User: The target is a ribonucleoside-diphosphate reductase from Hyphomicrobiales: MTRKPPPYKRRCFAFNFTHEGHLYRASASRYPDGRLAEIFLDVGKFNSPLQQNAETAAVLVSLLLQHGVDADTILHSVRGPIATALEMAVAP

The starting design is an 86-residue minibinder: GDEAEPELRDFRQVDARRPSPHFIRAGFEDPEHGIQAVGVAFLDDDDETLISDIDVDEENASPAIVAAARRLARRGLDRVIRRFLQ

A model of the two together, with the target as the first chain:
């Protein structure tokens, strides 16, 4: 299966949430057909495992989405702040 | 002053070779100690939602980086880092 990167210009929205006392900032974008294509997650902690883990999780989820994995499938497989972000990103 | 002015660098990992109009992660780093200040901006195509914030390692960052980060925060992170969008 070949990666389908999102188009350069795409619909997106941004949001934040608190997870275990840390404020996370996130954004999500969709393909023109409405399917989720990309998610970013940031906690702002420079040189920290929290930031490194958040960033890596978002990159991996984005790669899965761009390879055609359903967001719902991913959501049932992940835990932590990336799961909260993904849940908020797919909500109507 | 312009002496010892830290260079604002793009720290985005995903699609870092191609700018994303919706996400900016940029800041200042020390060659010996790594990233010491990070600014984040999330932009909506509709200009309806903009989240921007900057974090500084005030205990360990060099005075030049702390000063640069504070200037960035005062001038508006999204205004200064728009050059990474275009």
């Amino acid at each position: 299966m070949t990666r389908k990167p999102p188009p350069y210009k795409r619909r997106c929205f941004a949001f934040n949430f608190t997870h275990e006392g840390h404020l996370y900032r996130a954004s999500a974008s969709r393909y023109p057909d409405g399917r989720l294509a990309e998610i970013f997650l940031d906690v702002g902690k420079f040189n920290s495992p929290l930031q490194q883990n958040a960033e890596t999780a978002a990159v991996l989820v984005s790669l899965l989405l761009q390879h055609g994995v359903d967001a719902d499938t991913i959501l049932h497989s992940v835990r932590g702040p990336i799961a909260t972000a993904l849940e908020m990103a797919v909500a109507p | 002053g312009d002496e010892a002015e830290p260079e604002l660098r793009d720290f985005r990992q995903v699609d870092a070779r191609r700018p994303s109009p919706h996400f900016i992660r940029a800041g200042f780093e020390d060659p010996e100690h790594g990233i010491q200040a990070v600014g984040v901006a999330f932009l909506d195509d509709d200009d309806e939602t903009l989240i921007s914030d900057i974090d500084v390692d005030e205990e360990n960052a060099s005075p030049a980086i702390v000063a640069a980060a504070r200037r960035l925060a005062r001038r508006g992170l999204d205004r200064v880092i728009r050059r990474f969008l275009q």

How does it sit on the target?

Expert: It has no reliable placement, so its contacts cannot be assigned. All structures and binding changes here are computed, and none is confirmed by experiment. Each step makes substitutions in the reference, the best binder so far.

User: What does D15Y+F42H do, in binder strands 1 and 3?

Expert: The pair underperforms in silico. The binder's position remains uncertain, so no contact explains why.

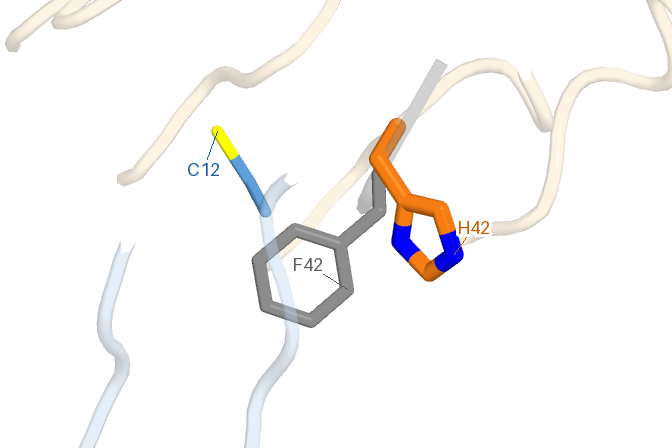
F42H near target C12, with the binders overlaid, the old side chain gray, the new one orange and target residues blue. Only one of the repeated predictions is pictured each time, with dashes for its possible hydrogen bonds; a bond that most other predictions lack is treated as absent in the text.

User: And D53N+V56M, both in strand 4?

Expert: They are predicted to diminish binding, again without a defined interface.

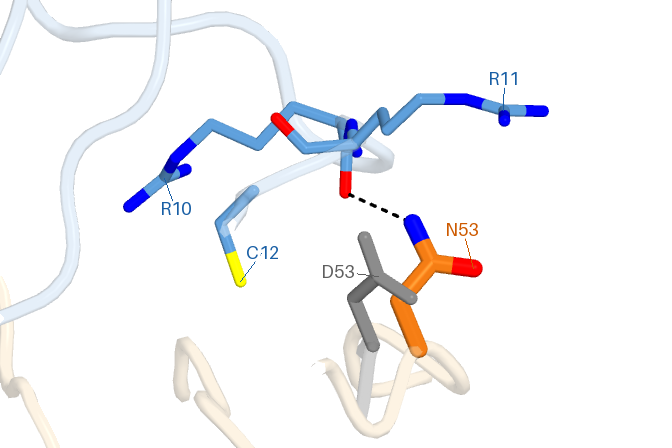
D53N in overlay near target R10, R11 and C12.

User: What about E32A+I51E, in a loop and strand 4?

Expert: This is computed to be unfavorable, and placement stays unresolved.

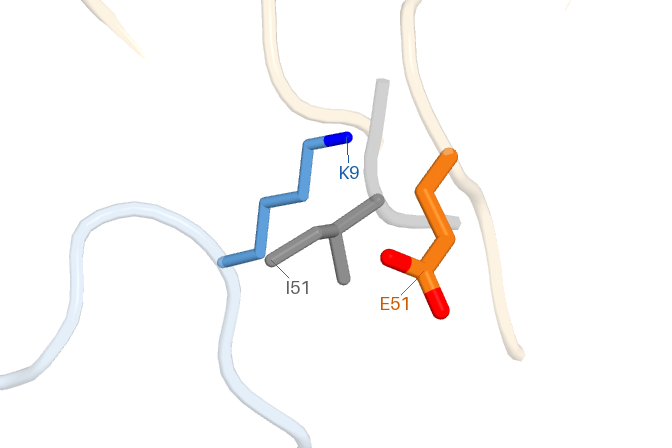
I51E in overlay near target K9.

User: How does V14A+D55S fare, in strands 1 and 4?

Expert: It underperforms in silico, with no dependable contacts to interpret.

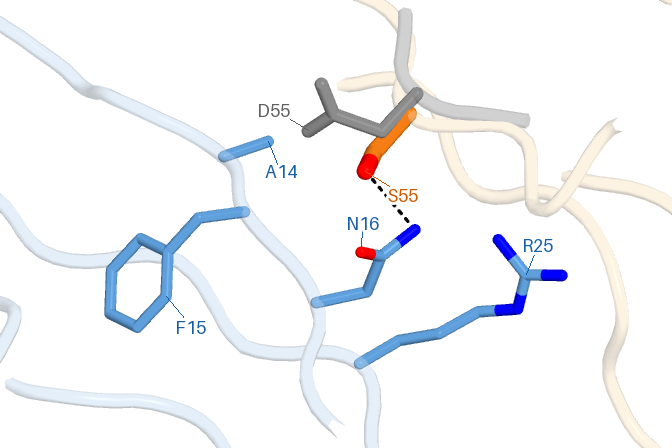
D55S in overlay near target A14, F15, N16 and R25.

User: And D53N alone?

Expert: Replacing this acid with an amide is predicted to diminish binding even without V56M. The structure is too uncertain to supply a reason.

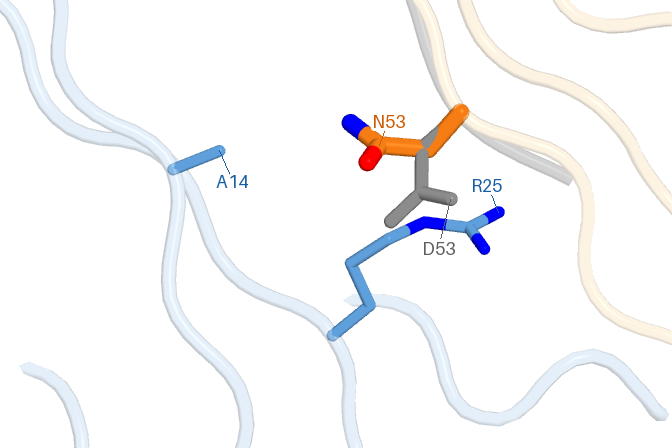
D53N in overlay near target A14 and R25.

User: What about V56W, a large ring in strand 4?

Expert: It is computed to be unfavorable, and the binder still does not settle.

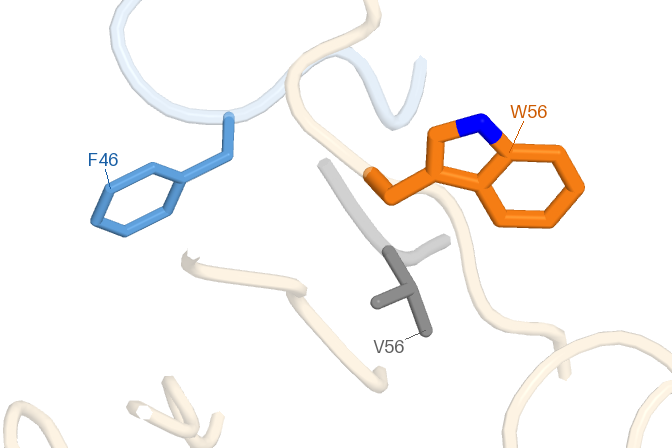
V56W near target F46.

User: And D57M, next along the strand?

Expert: Predicted binding is about unchanged, with no clear placement. The starting design remains the reference.

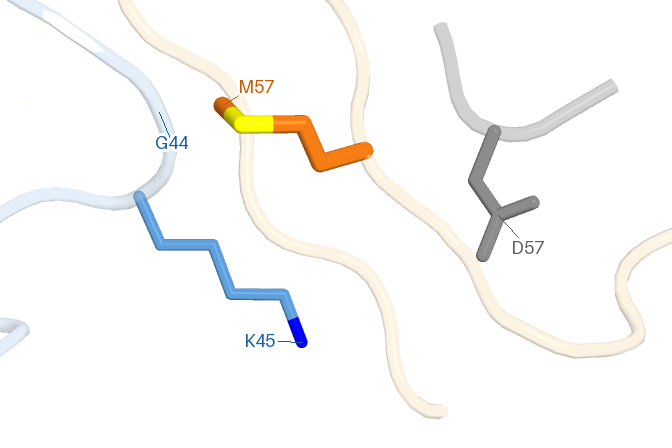
D57M in overlay near target G44 and K45.

User: What does H22G do, in the loop before strand 2?

Expert: It outperforms the start in silico and becomes the reference. The binder now takes a defined position, with G22 just grazing target R10 and F40. Glycine offers little contact itself, so it may help by removing an obstructing side chain or letting the loop bend differently.

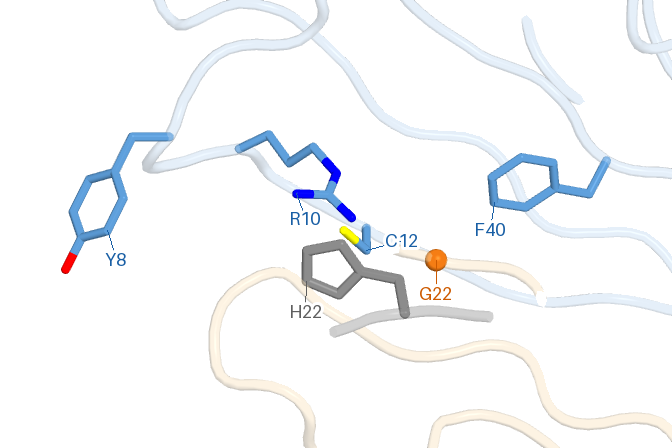
H22G near target Y8, R10, C12 and F40.

User: Binder D55 forms a salt bridge with target R25 and touches target G44, but lies near the like-charged target D42. What about D55T?

Expert: It is predicted to diminish binding greatly, and the placement becomes uncertain. The salt bridge probably matters more than any relief from repulsion.

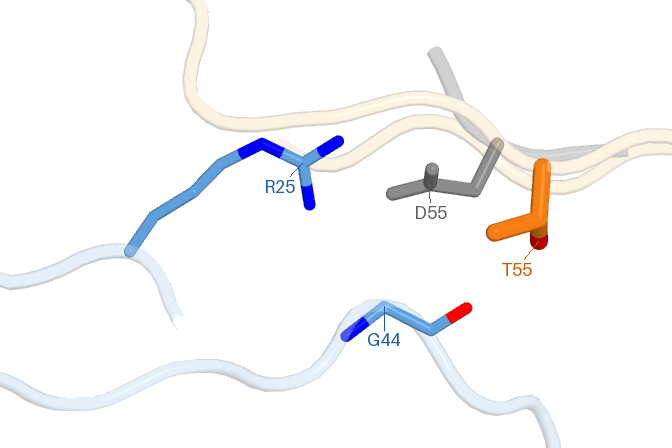
D55T overlaid on the reference pose, near target R25 and G44.

User: Binder F23, in strand 2, rests against target F40 and E55. What does F23Y do?

Expert: On this reference it is computed to be strongly unfavorable. No reliable arrangement remains, so the cause is unclear, though the added hydroxyl may be hard to accommodate in this version of the interface.

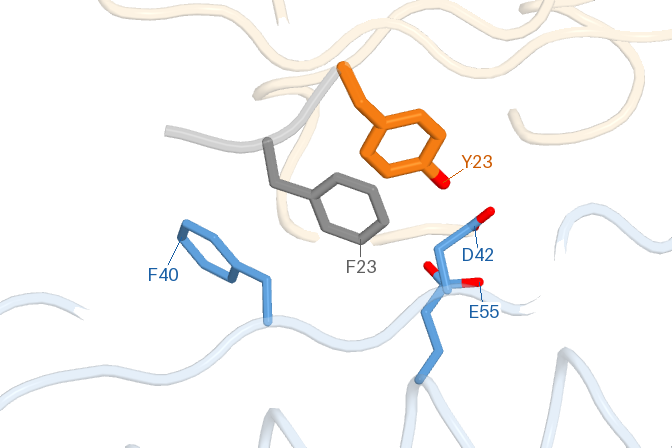
F23Y overlaid on the reference pose, near target F40, D42 and E55.

User: Binder D15, in strand 1, has no consistent target contact. And D15E?

Expert: It is predicted to boost binding and joins H22G in the reference. E15 lies against target F46, while binder F23 gains contact with target D42, and binder V38 with target K45. The charge is unchanged, so glutamate's extra reach is the likely benefit.

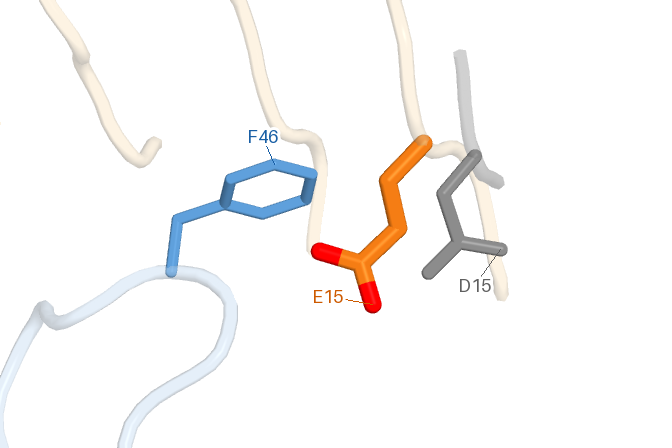
D15E near target F46.

User: Binder F42, in strand 3, covers target R25, A26, S27 and F40. How does F42Q fare?

Expert: It underperforms by a wide margin in silico. Q42 touches only target C12 and S27. Binder S20 and V38 lose their contacts with target F40 and K45, respectively, and binder R25 loses its hydrogen bond to target Q51. The ring appears to anchor more than its immediate surroundings.

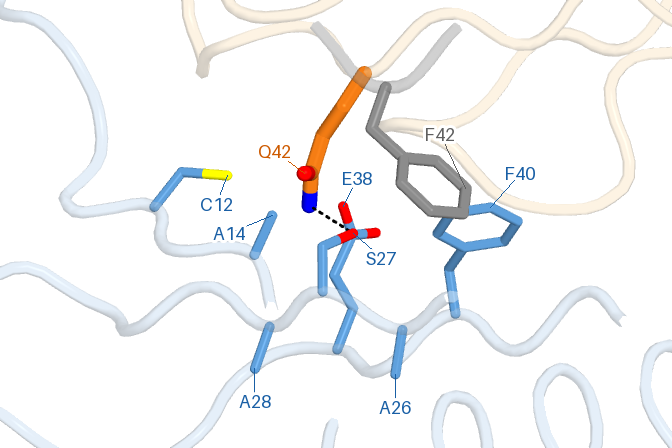
F42Q near target C12, A26, S27 and F40.

User: On the same strand, binder V40 sits against target D42. What about V40S?

Expert: It is computed to be highly unfavorable, even though S40 hydrogen-bonds to target R25 and D42. Polar groups must shed water to pair up, and these bonds probably fail to repay both that cost and the lost nonpolar packing.

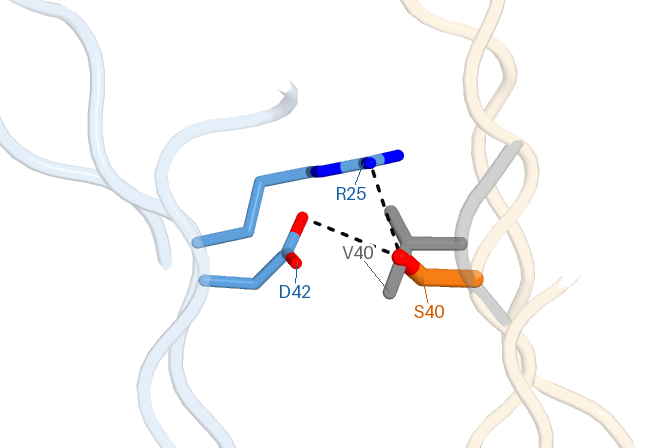
V40S near target R25 and D42.

User: And F42Y, which keeps the ring facing target R25, A26, S27 and F40?

Expert: It is predicted to diminish binding sharply, leaving no well-defined complex. Together with F42Q, this suggests that the patch suits a ring with no polar tip.

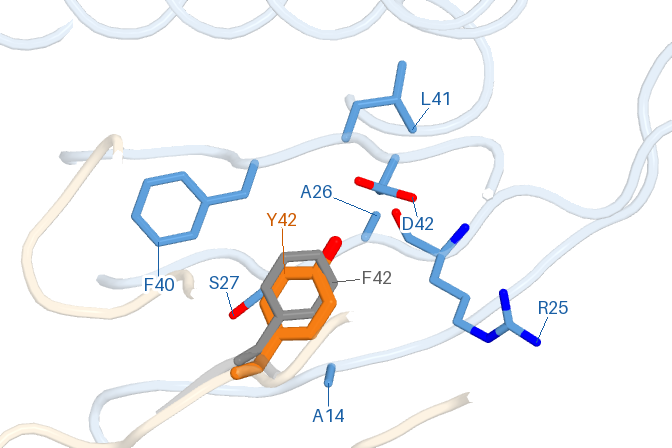
F42Y overlaid on the reference pose, near target R25, A26, S27 and F40.

User: Binder G27, in strand 2, makes no lasting contact, and binder V40 touches target D42. What does G27A+V40I do?

Expert: The pair outperforms the reference in silico, and both substitutions are carried forward. A27 reaches target F46, and I40 meets target R25 as well as D42. Each adds one carbon and plausibly fills a gap, but their contributions cannot be separated.

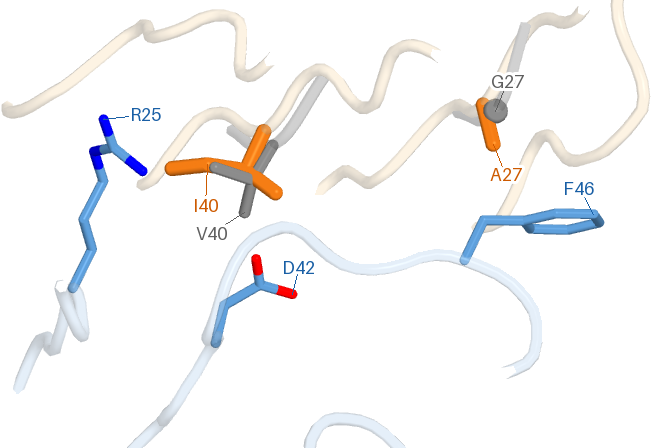
G27A+V40I near target R25, D42 and F46.

User: Binder F23 now lies against target F40 and D42. What about F23A?

Expert: It is computed to be unfavorable. A23 keeps no regular contact, and binder I40 parts from target R25. Salt bridges appear from binder R25 to target E55 and from binder D57 to target K45, but they apparently cannot replace the ring's packing.

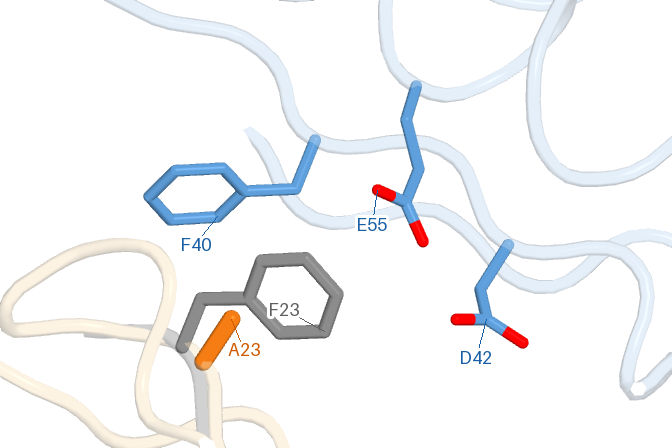
F23A near target F40, D42 and E55.

User: Binder V14 touches target F46, while binder D55 pairs with target R25 and touches target G44. How does V14I+D55F fare?

Expert: It underperforms severely in silico, and the binder's position becomes unclear. Losing the salt bridge is a plausible cause, as with D55T, but V14I may also contribute.

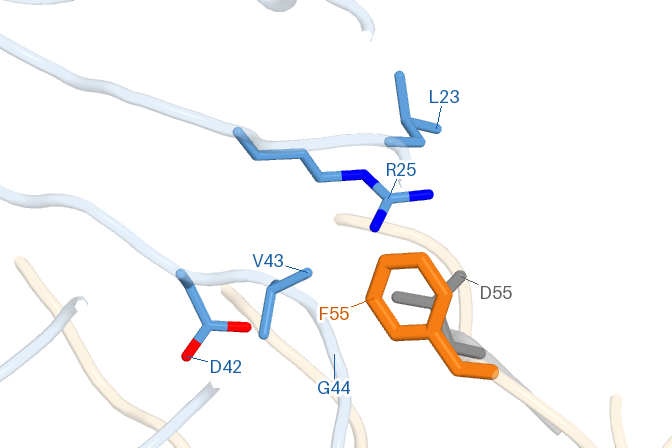
D55F overlaid on the reference pose, near target R25, D42 and G44.

User: What does F23Y do on the current reference, where the ring contacts target F40 and D42?

Expert: Here it is predicted to boost binding, and it is kept. Y23 retains both contacts and adds hydrogen bonds to target D42 and Q51. Binder D57 gains a salt bridge with target K45, while binder I40 loses contact with target R25.

The same substitution is computed to be strongly unfavorable before D15E and G27A+V40I are present. Those changes may seat the ring where its hydroxyl can find partners, though which of them matters is unknown.

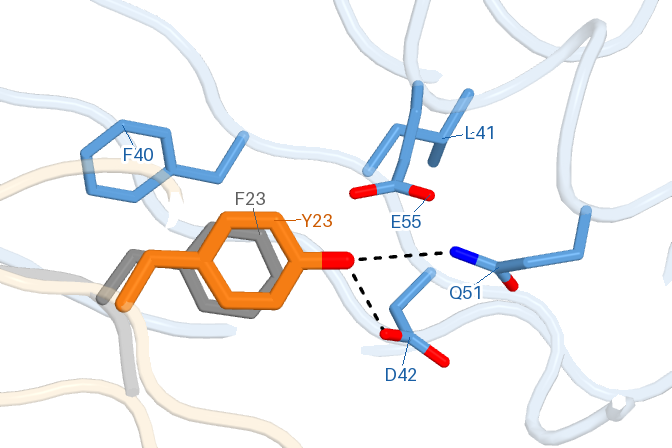
F23Y near target F40, D42, Q51 and E55.

User: Which design is best overall?

Expert: The one carrying D15E+H22G+F23Y+G27A+V40I, which far outperforms the start in silico and has a confidently modelled interface.

Its sequence is: GDEAEPELRDFRQVEARRPSPGYIRAAFEDPEHGIQAVGIAFLDDDDETLISDIDVDEENASPAIVAAARRLARRGLDRVIRRFLQ

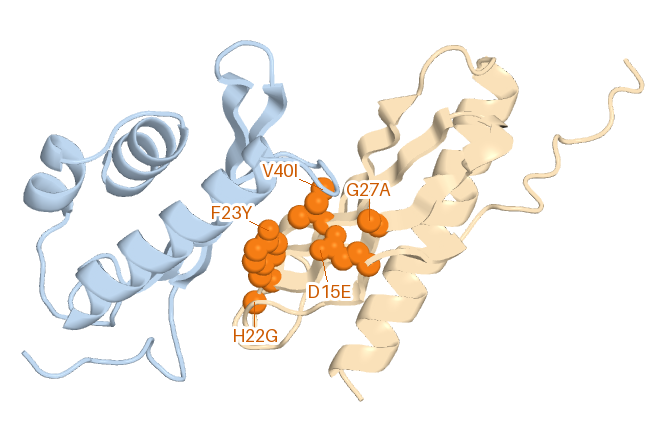
The final complex, with the target pale blue, the binder pale orange and side chains that differ from the start as orange spheres.

User: What does this target want from a binder?

Expert: The predictions favor a strand surface with two rings against target F40. Binder position 42 suits phenylalanine, which also covers target R25, A26 and S27. Position 23 suits an aromatic residue, with tyrosine preferred in the setting where it hydrogen-bonds to target D42 and Q51. Glycine is favored beside it at loop position 22.

Around target F46, the favored design packs binder V14, E15, A27 and V38. Binder position 40 suits a branched nonpolar side chain, even though it faces the acidic target D42.

Acidic binder residues meet the target's positive charges: D53 and D55 pair with target R25, D45 with target R10, and D57 with target K45. Of these, the substitutions most strongly support keeping D55. Conversely, binder R17 and R25 pair with target E55 and D42, though no step tests them.

The predictions argue against glutamine or tyrosine at binder position 42, serine at 40, alanine at 23 and removal of the charge at 55. They also caution against trading good packing for new polar contacts, and against judging a substitution from a single background.